The target is a LytTR family transcriptional regulator from Staphylococcus: MKLRLNIGNAYPEECVSIEGPEMTEEIQQLVSYVDDLGRLTEIKGSIEDDIYFLNVKDIRSFMSLNKKIYAYTRDTEYSVAYRLYELESALPTQFVRISKSEIVNIDAIYKLQLQANGLIRIYFNNIDYTHSSRRYLKMIKERLSL

The starting design is a 73-residue minibinder: EKMKEVYKVFLFANDDNTATVTLFELDDGTYILRILAVQDGVERLTNVRMSKERMKKTIERKKELYGGNYIEL

In silico complex, binder last:
Amino acid sequence: MKLRLNIGNAYPEECVSIEGPEMTEEIQQLVSYVDDLGRLTEIKGSIEDDIYFLNVKDIRSFMSLNKKIYAYTRDTEYSVAYRLYELESALPTQFVRISKSEIVNIDAIYKLQLQANGLIRIYFNNIDYTHSSRRYLKMIKERLSL
Amino acid sequence: EKMKEVYKVFLFANDDNTATVTLFELDDGTYILRILAVQDGVERLTNVRMSKERMKKTIERKKELYGGNYIEL
């Protein structure tokens, strides 16, 4: 892969141009990196009066319960001061809205199970699971190439 | 592993939506917080293991933030 840099007054905006004969895995990784520039890498979560600085890659899901928003890591629940629509736009692209009440990190998915009723059950481990709602099925299927 | 339910609250309940937060005490002195929710026609199950110290703070916070029915230990 050749690198070409054009830096100067003739270029009023930053731009990344990727050229090649076909989409490769390396090119897809570069695309993902560029898409995530300026996205949140860290958010604040709280337990009682304690504030934690969470690396978003360690968060498996965000959930709305009774108008409160929670972030779940492998073993911990945190309160967060974001609305789901704010998270949806600010988080890296591995975070996908699966219902009105939930955003999941697709990199945290352990396995998927296609249900007889047409929904997708999403497991984060052998025990914890969720489902995409019917409204969000098309979007999640496209994102996971199902 | 044996579990004793020590706390339960319904966050909301209607014909189509429920959310129950349950806290279980385990024999080894740790706790599991379990969230079983049915929202938007779909079911979710989340389990979080925690220490006794964190459990006490979590119970207090959940009682303050949510209403509903409580089950005394």

The site lies mostly on the target's strands. Binder strand 4 pairs with the backbone of target Y129 and hydrogen-bonds to target D128 and H131, while binder helix 1 meets target E48, Y70 and E77. Residues belong to the binder unless assigned to the target. Nothing here has been assayed, and all structures and effects on binding are a model's predictions.

## L11→P and A37→S

This mutant scores level with the starting design, which remains the incumbent, the best so far and the parent of each mutant. Strand 1 loses the packing of L11 against target L65, and the new proline and serine only graze the target, so that packing seems dispensable.

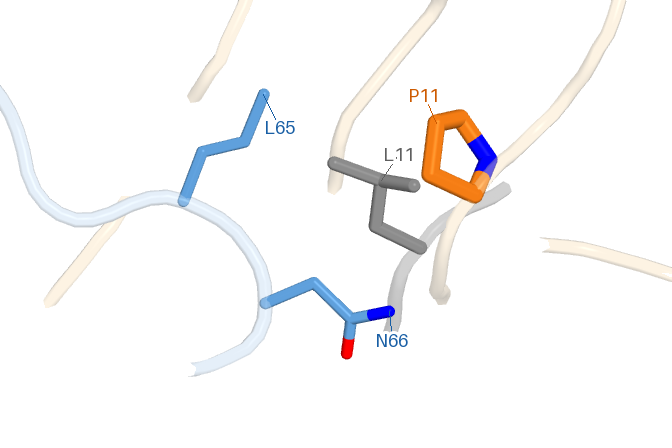
L11→P near target L65 and N66, with the old side chain gray, the new one orange and target residues blue. These views use one predicted model apiece and draw its polar contacts as dashes; the description keeps to bonds found in a majority of the models.

## L65→K and Y66→I

Predicted affinity is about the same with these helix 1 mutations. Isoleucine cannot keep the tyrosine's hydrogen bond to target Y70. The binder shifts, however, setting K65 against target N66 and forming a salt bridge from E43 to target R121, which may compensate.

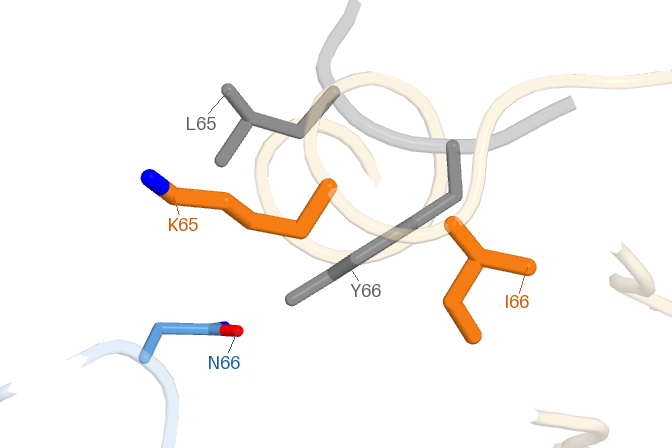
L65→K and Y66→I near target N66, with the old binder superposed on the new pose.

## K62→Y

By the model, K62→Y leaves the design about as likely to bind. Helix 1 loses the lysine's salt bridge to target E77, but neighboring R61 forms one instead, apparently covering the loss.

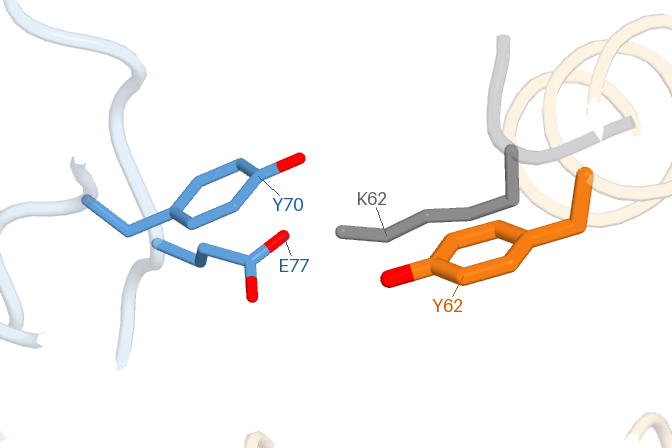
K62→Y beside target Y70 and E77.

## I35→K and D40→N

This pair is predicted neither to strengthen nor to weaken binding. On strand 3, lysine only brushes target L65 and Y72, where isoleucine packs, and the loop loses its hydrogen bond to the backbone of target K100. Neither contact appears essential.

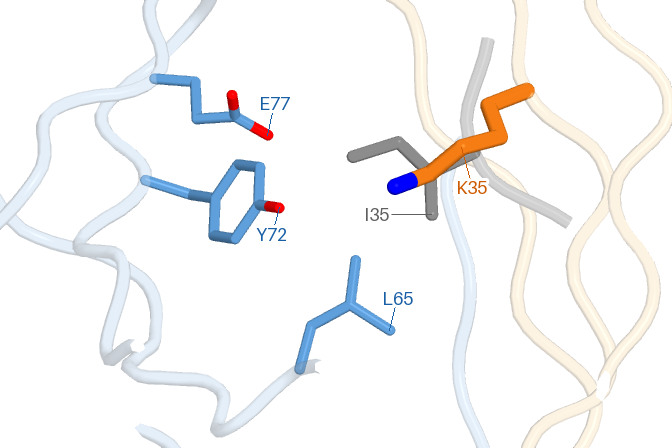
I35→K with target L65, Y72 and E77.

## N47→M and L65→A

The mutant scores on a par with the incumbent. On strand 4, methionine keeps the backbone hydrogen bond to target D128 and trades the side-chain one for packing against target I127. In a shifted pose, the backbone of A65 bonds to target N66.

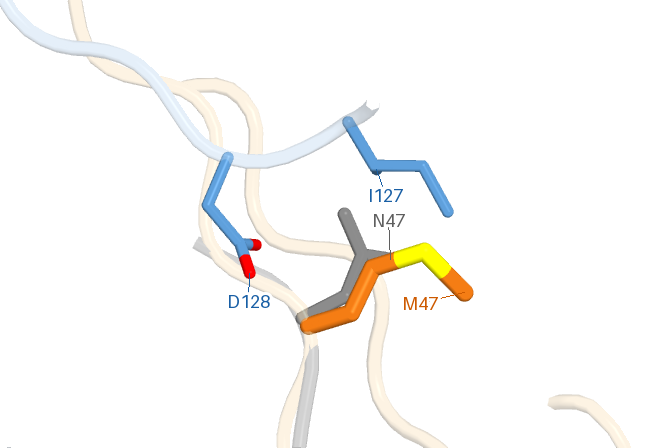
N47→M beside target I127 and D128.

## F12→R

F12→R makes no clear difference to predicted affinity. The strand 1 phenylalanine rests on target N66, whereas arginine finds no lasting partner, suggesting that the ring contributes little.

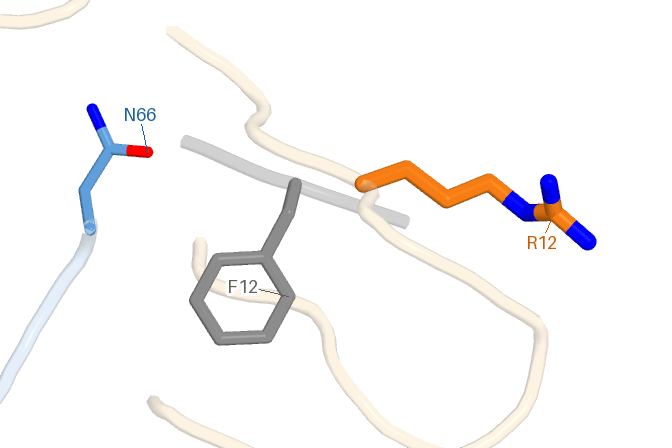
F12→R near target N66.

## E43→F

E43→F is predicted to destabilize the complex. The strand 4 glutamate hydrogen-bonds to target Y129, which a phenyl ring cannot do. The model cannot place this mutant reliably, so a poor fit of the bulky ring is only an inference.

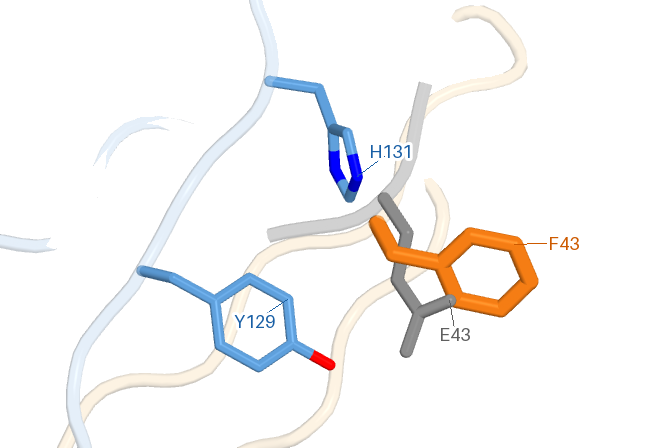
E43→F with target Y129 and H131.

## F12→D

With F12→D, the design is less likely to bind, by the model, and its pose is uncertain. Arginine gives up the same contact with target N66 at no cost, so aspartate's negative charge or poor strand propensity is the likelier cause.

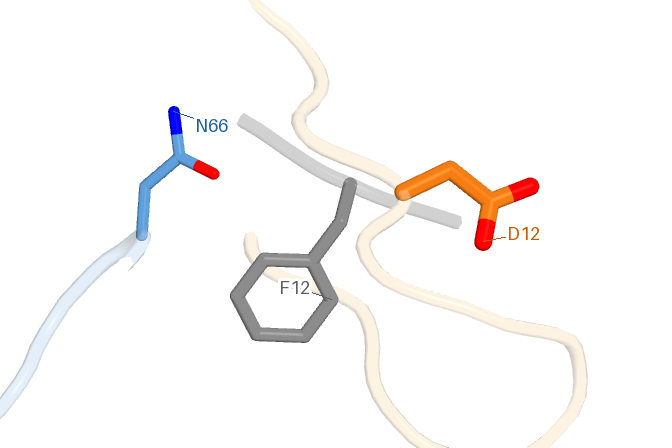
F12→D near target N66.

## L33→H and N47→K

This mutant scores far below the incumbent. Before mutation, L33 on strand 3 skims target E77 and N47 bonds to target D128; afterward, no dependable pose emerges. The contacts cannot show which mutation is responsible.

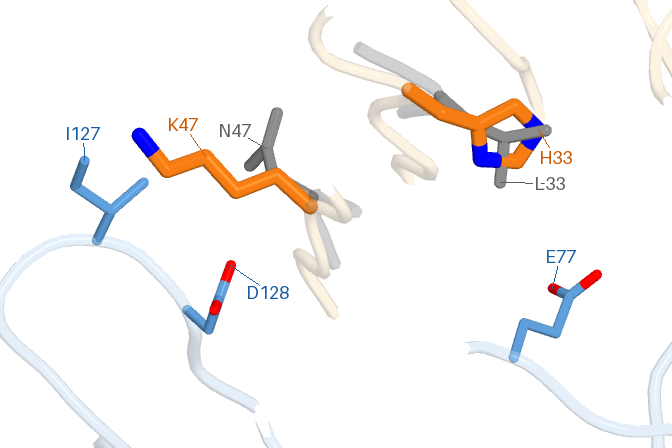
N47→K and L33→H with target E77, I127 and D128.

## V48→L and L65→D

Predicted affinity is far higher with this pair, and the mutant becomes the incumbent. On strand 4, valine covers target Y72 and T76, while the longer leucine also reaches target D75 and E77. On helix 1, aspartate replaces glancing contacts with a hydrogen bond to target Y70 and a backbone bond to target N66.

Elsewhere, R49 pairs with the backbone of target D75 and E43 bridges to target R121. Both contacts also arise with N47→M and L65→A without benefit, so the fuller packing or the aspartate's bonding may matter more, though neither mutation is tested alone.

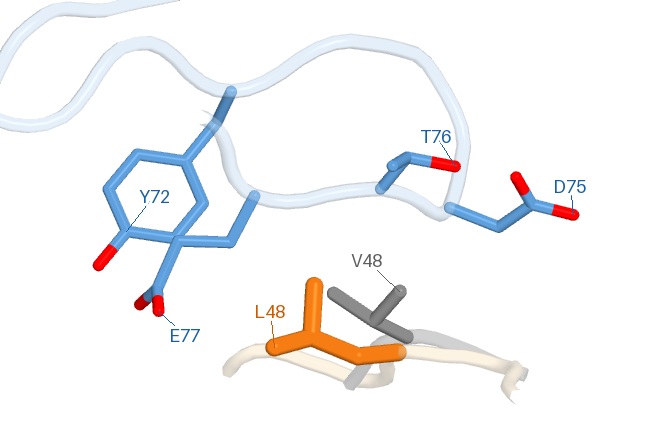
V48→L among target Y72, D75, T76 and E77.

## V42→L

V42→L is predicted to strengthen binding and is carried forward. Local contacts do not explain this: the strand 4 valine packs against target H131 and S133, whereas leucine lies only loosely near target S99, L119 and H131. Farther away, K62 regains its salt bridge to target E77.

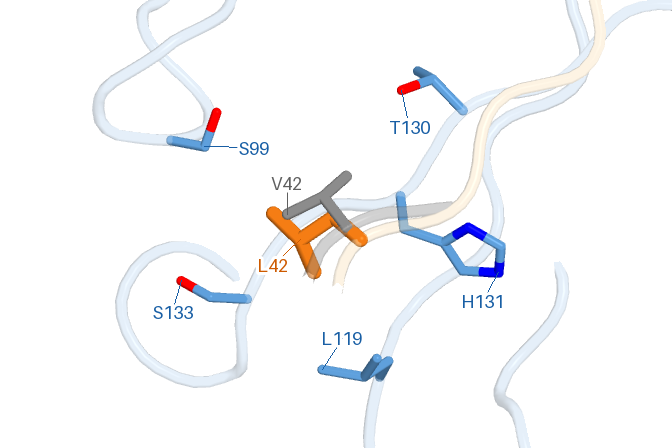
V42→L among target S99, L119, T130, H131 and S133.

## E43→S and N47→H

These strand 4 mutations leave predicted affinity essentially unchanged. Serine loses the contacts with target Y129 but keeps the backbone bond to target H131, and histidine adds packing against target I127. The penalty for E43→F therefore probably reflects more than a missing hydrogen bond.

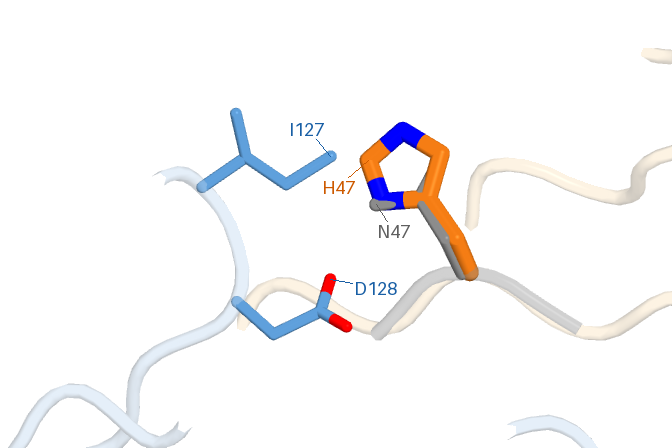
N47→H in the double mutant, with target I127 and D128.

## N47→H

Alone, N47→H also scores level with the incumbent. Histidine preserves asparagine's bonds to target D128, and its added contact with target I127 brings no evident gain. By comparison, E43→S in the preceding mutant appears roughly neutral.

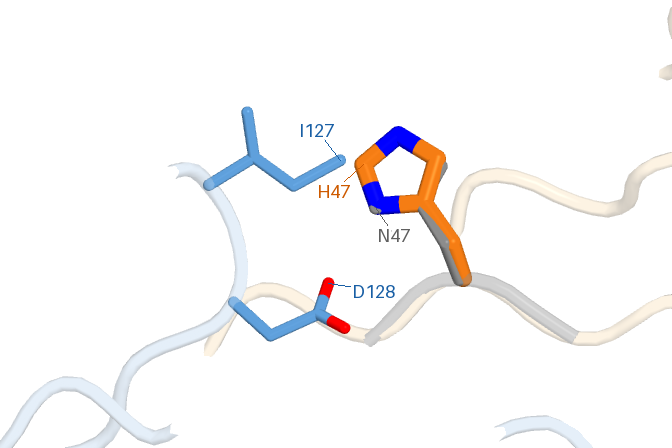
N47→H beside target I127 and D128.

## R44→T and L45→W

The model finds this mutant about as likely to bind as the incumbent. Threonine gives up a salt bridge to target E102 but still lies against target M63 and T130. Tryptophan maintains strand 4's pairing with target Y129 and adds a hydrogen bond to it, possibly offsetting the loss.

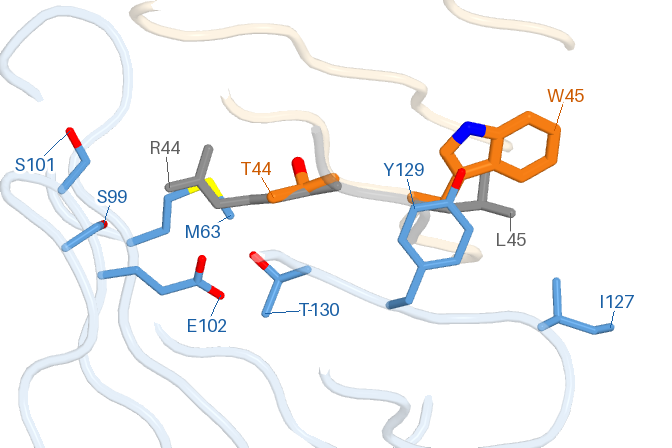
R44→T and L45→W with target residues including M63, E102, Y129 and T130.

## R44→L and R61→H

Together these mutations are predicted to weaken binding. Leucine, like threonine, retains packing against target M63 and T130 without the salt bridge. On helix 1, histidine loses arginine's packing against target Y70 and its bridge to target E77. That makes R61→H the likelier cause, although it is not isolated.

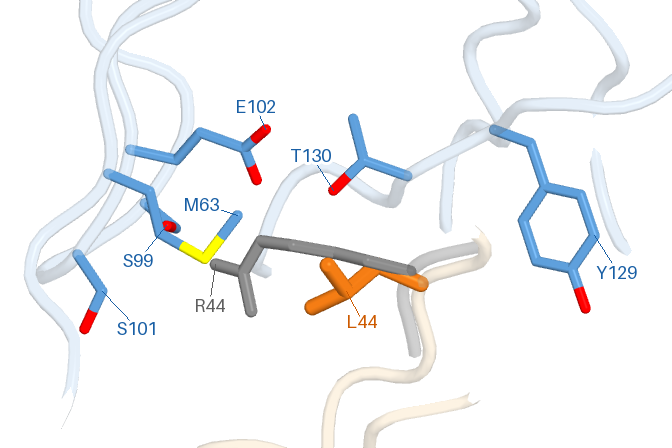
R44→L with target residues including M63, E102 and T130.

## L23→A and K57→H

This mutant scores above the incumbent and replaces it. Position 23, on strand 2, has no persistent target contact in either form, and histidine on helix 1 rests against target E48 as lysine does. R54 gains a salt bridge to target E48, which may help, but neither mutation can be credited separately.

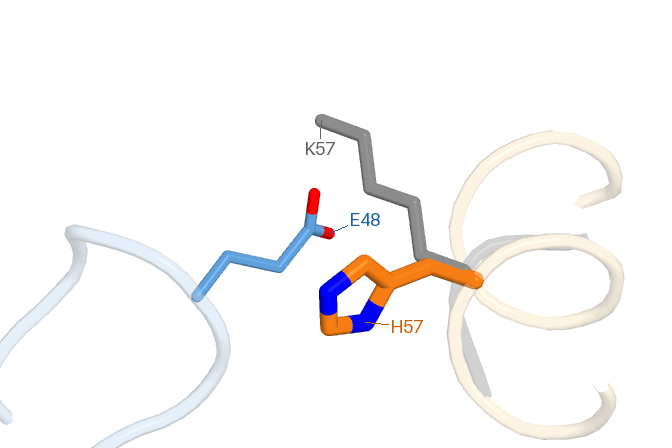
K57→H beside target E48.

## R54→A and R61→P

The pair is predicted to destabilize the complex greatly. Alanine removes salt bridges to target E48 and D50, a hydrogen bond to target Y52 and packing against target I47. Proline loses the contacts with target Y70 and E77 and may also distort helix 1. Their separate costs are unknown.

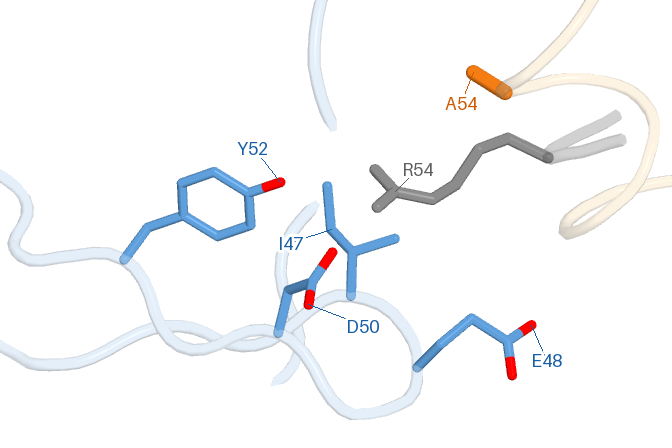
R54→A with target I47, E48, D50 and Y52.

## What the predictions favor

The best design carries L23→A, V42→L, V48→L, K57→H and L65→D, and scores far above the start, with a confidently predicted interface. Its sequence is: EKMKEVYKVFLFANDDNTATVTAFELDDGTYILRILAVQDGLERLTNLRMSKERMKHTIERKKEDYGGNYIEL

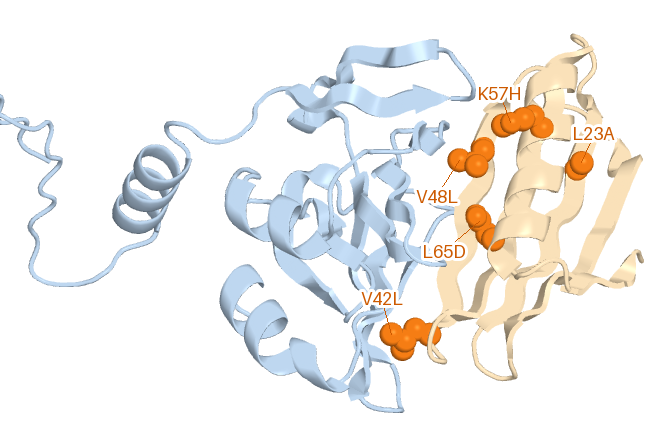
The final complex, with the target pale blue, the binder pale orange and side chains that differ from the start as orange spheres.

The predictions favor a binder whose strand 4 makes backbone hydrogen bonds to target D128, Y129, H131 and D75. Leucine is preferred to valine at position 42. Leucine at 48, spread over target Y72 and D75 to E77, is favored in combination with aspartate at 65, which in the final complex bonds to target Y70 and bridges to target K68. Along helix 1, the preferred arrangement has arginines at 54 and 61 facing target E48, D50 and E77, with histidine at 57 accompanied by alanine at 23 on strand 2.

Positions 44, 45 and 47 allow some variety in mutants that preserve the backbone bonds, and position 43 accepts a polar glutamate or serine. The predictions disfavor phenylalanine at 43, aspartate at 12, histidine at 33 combined with lysine at 47, and paired mutations that strip helix 1 of the arginines facing the target's acidic residues.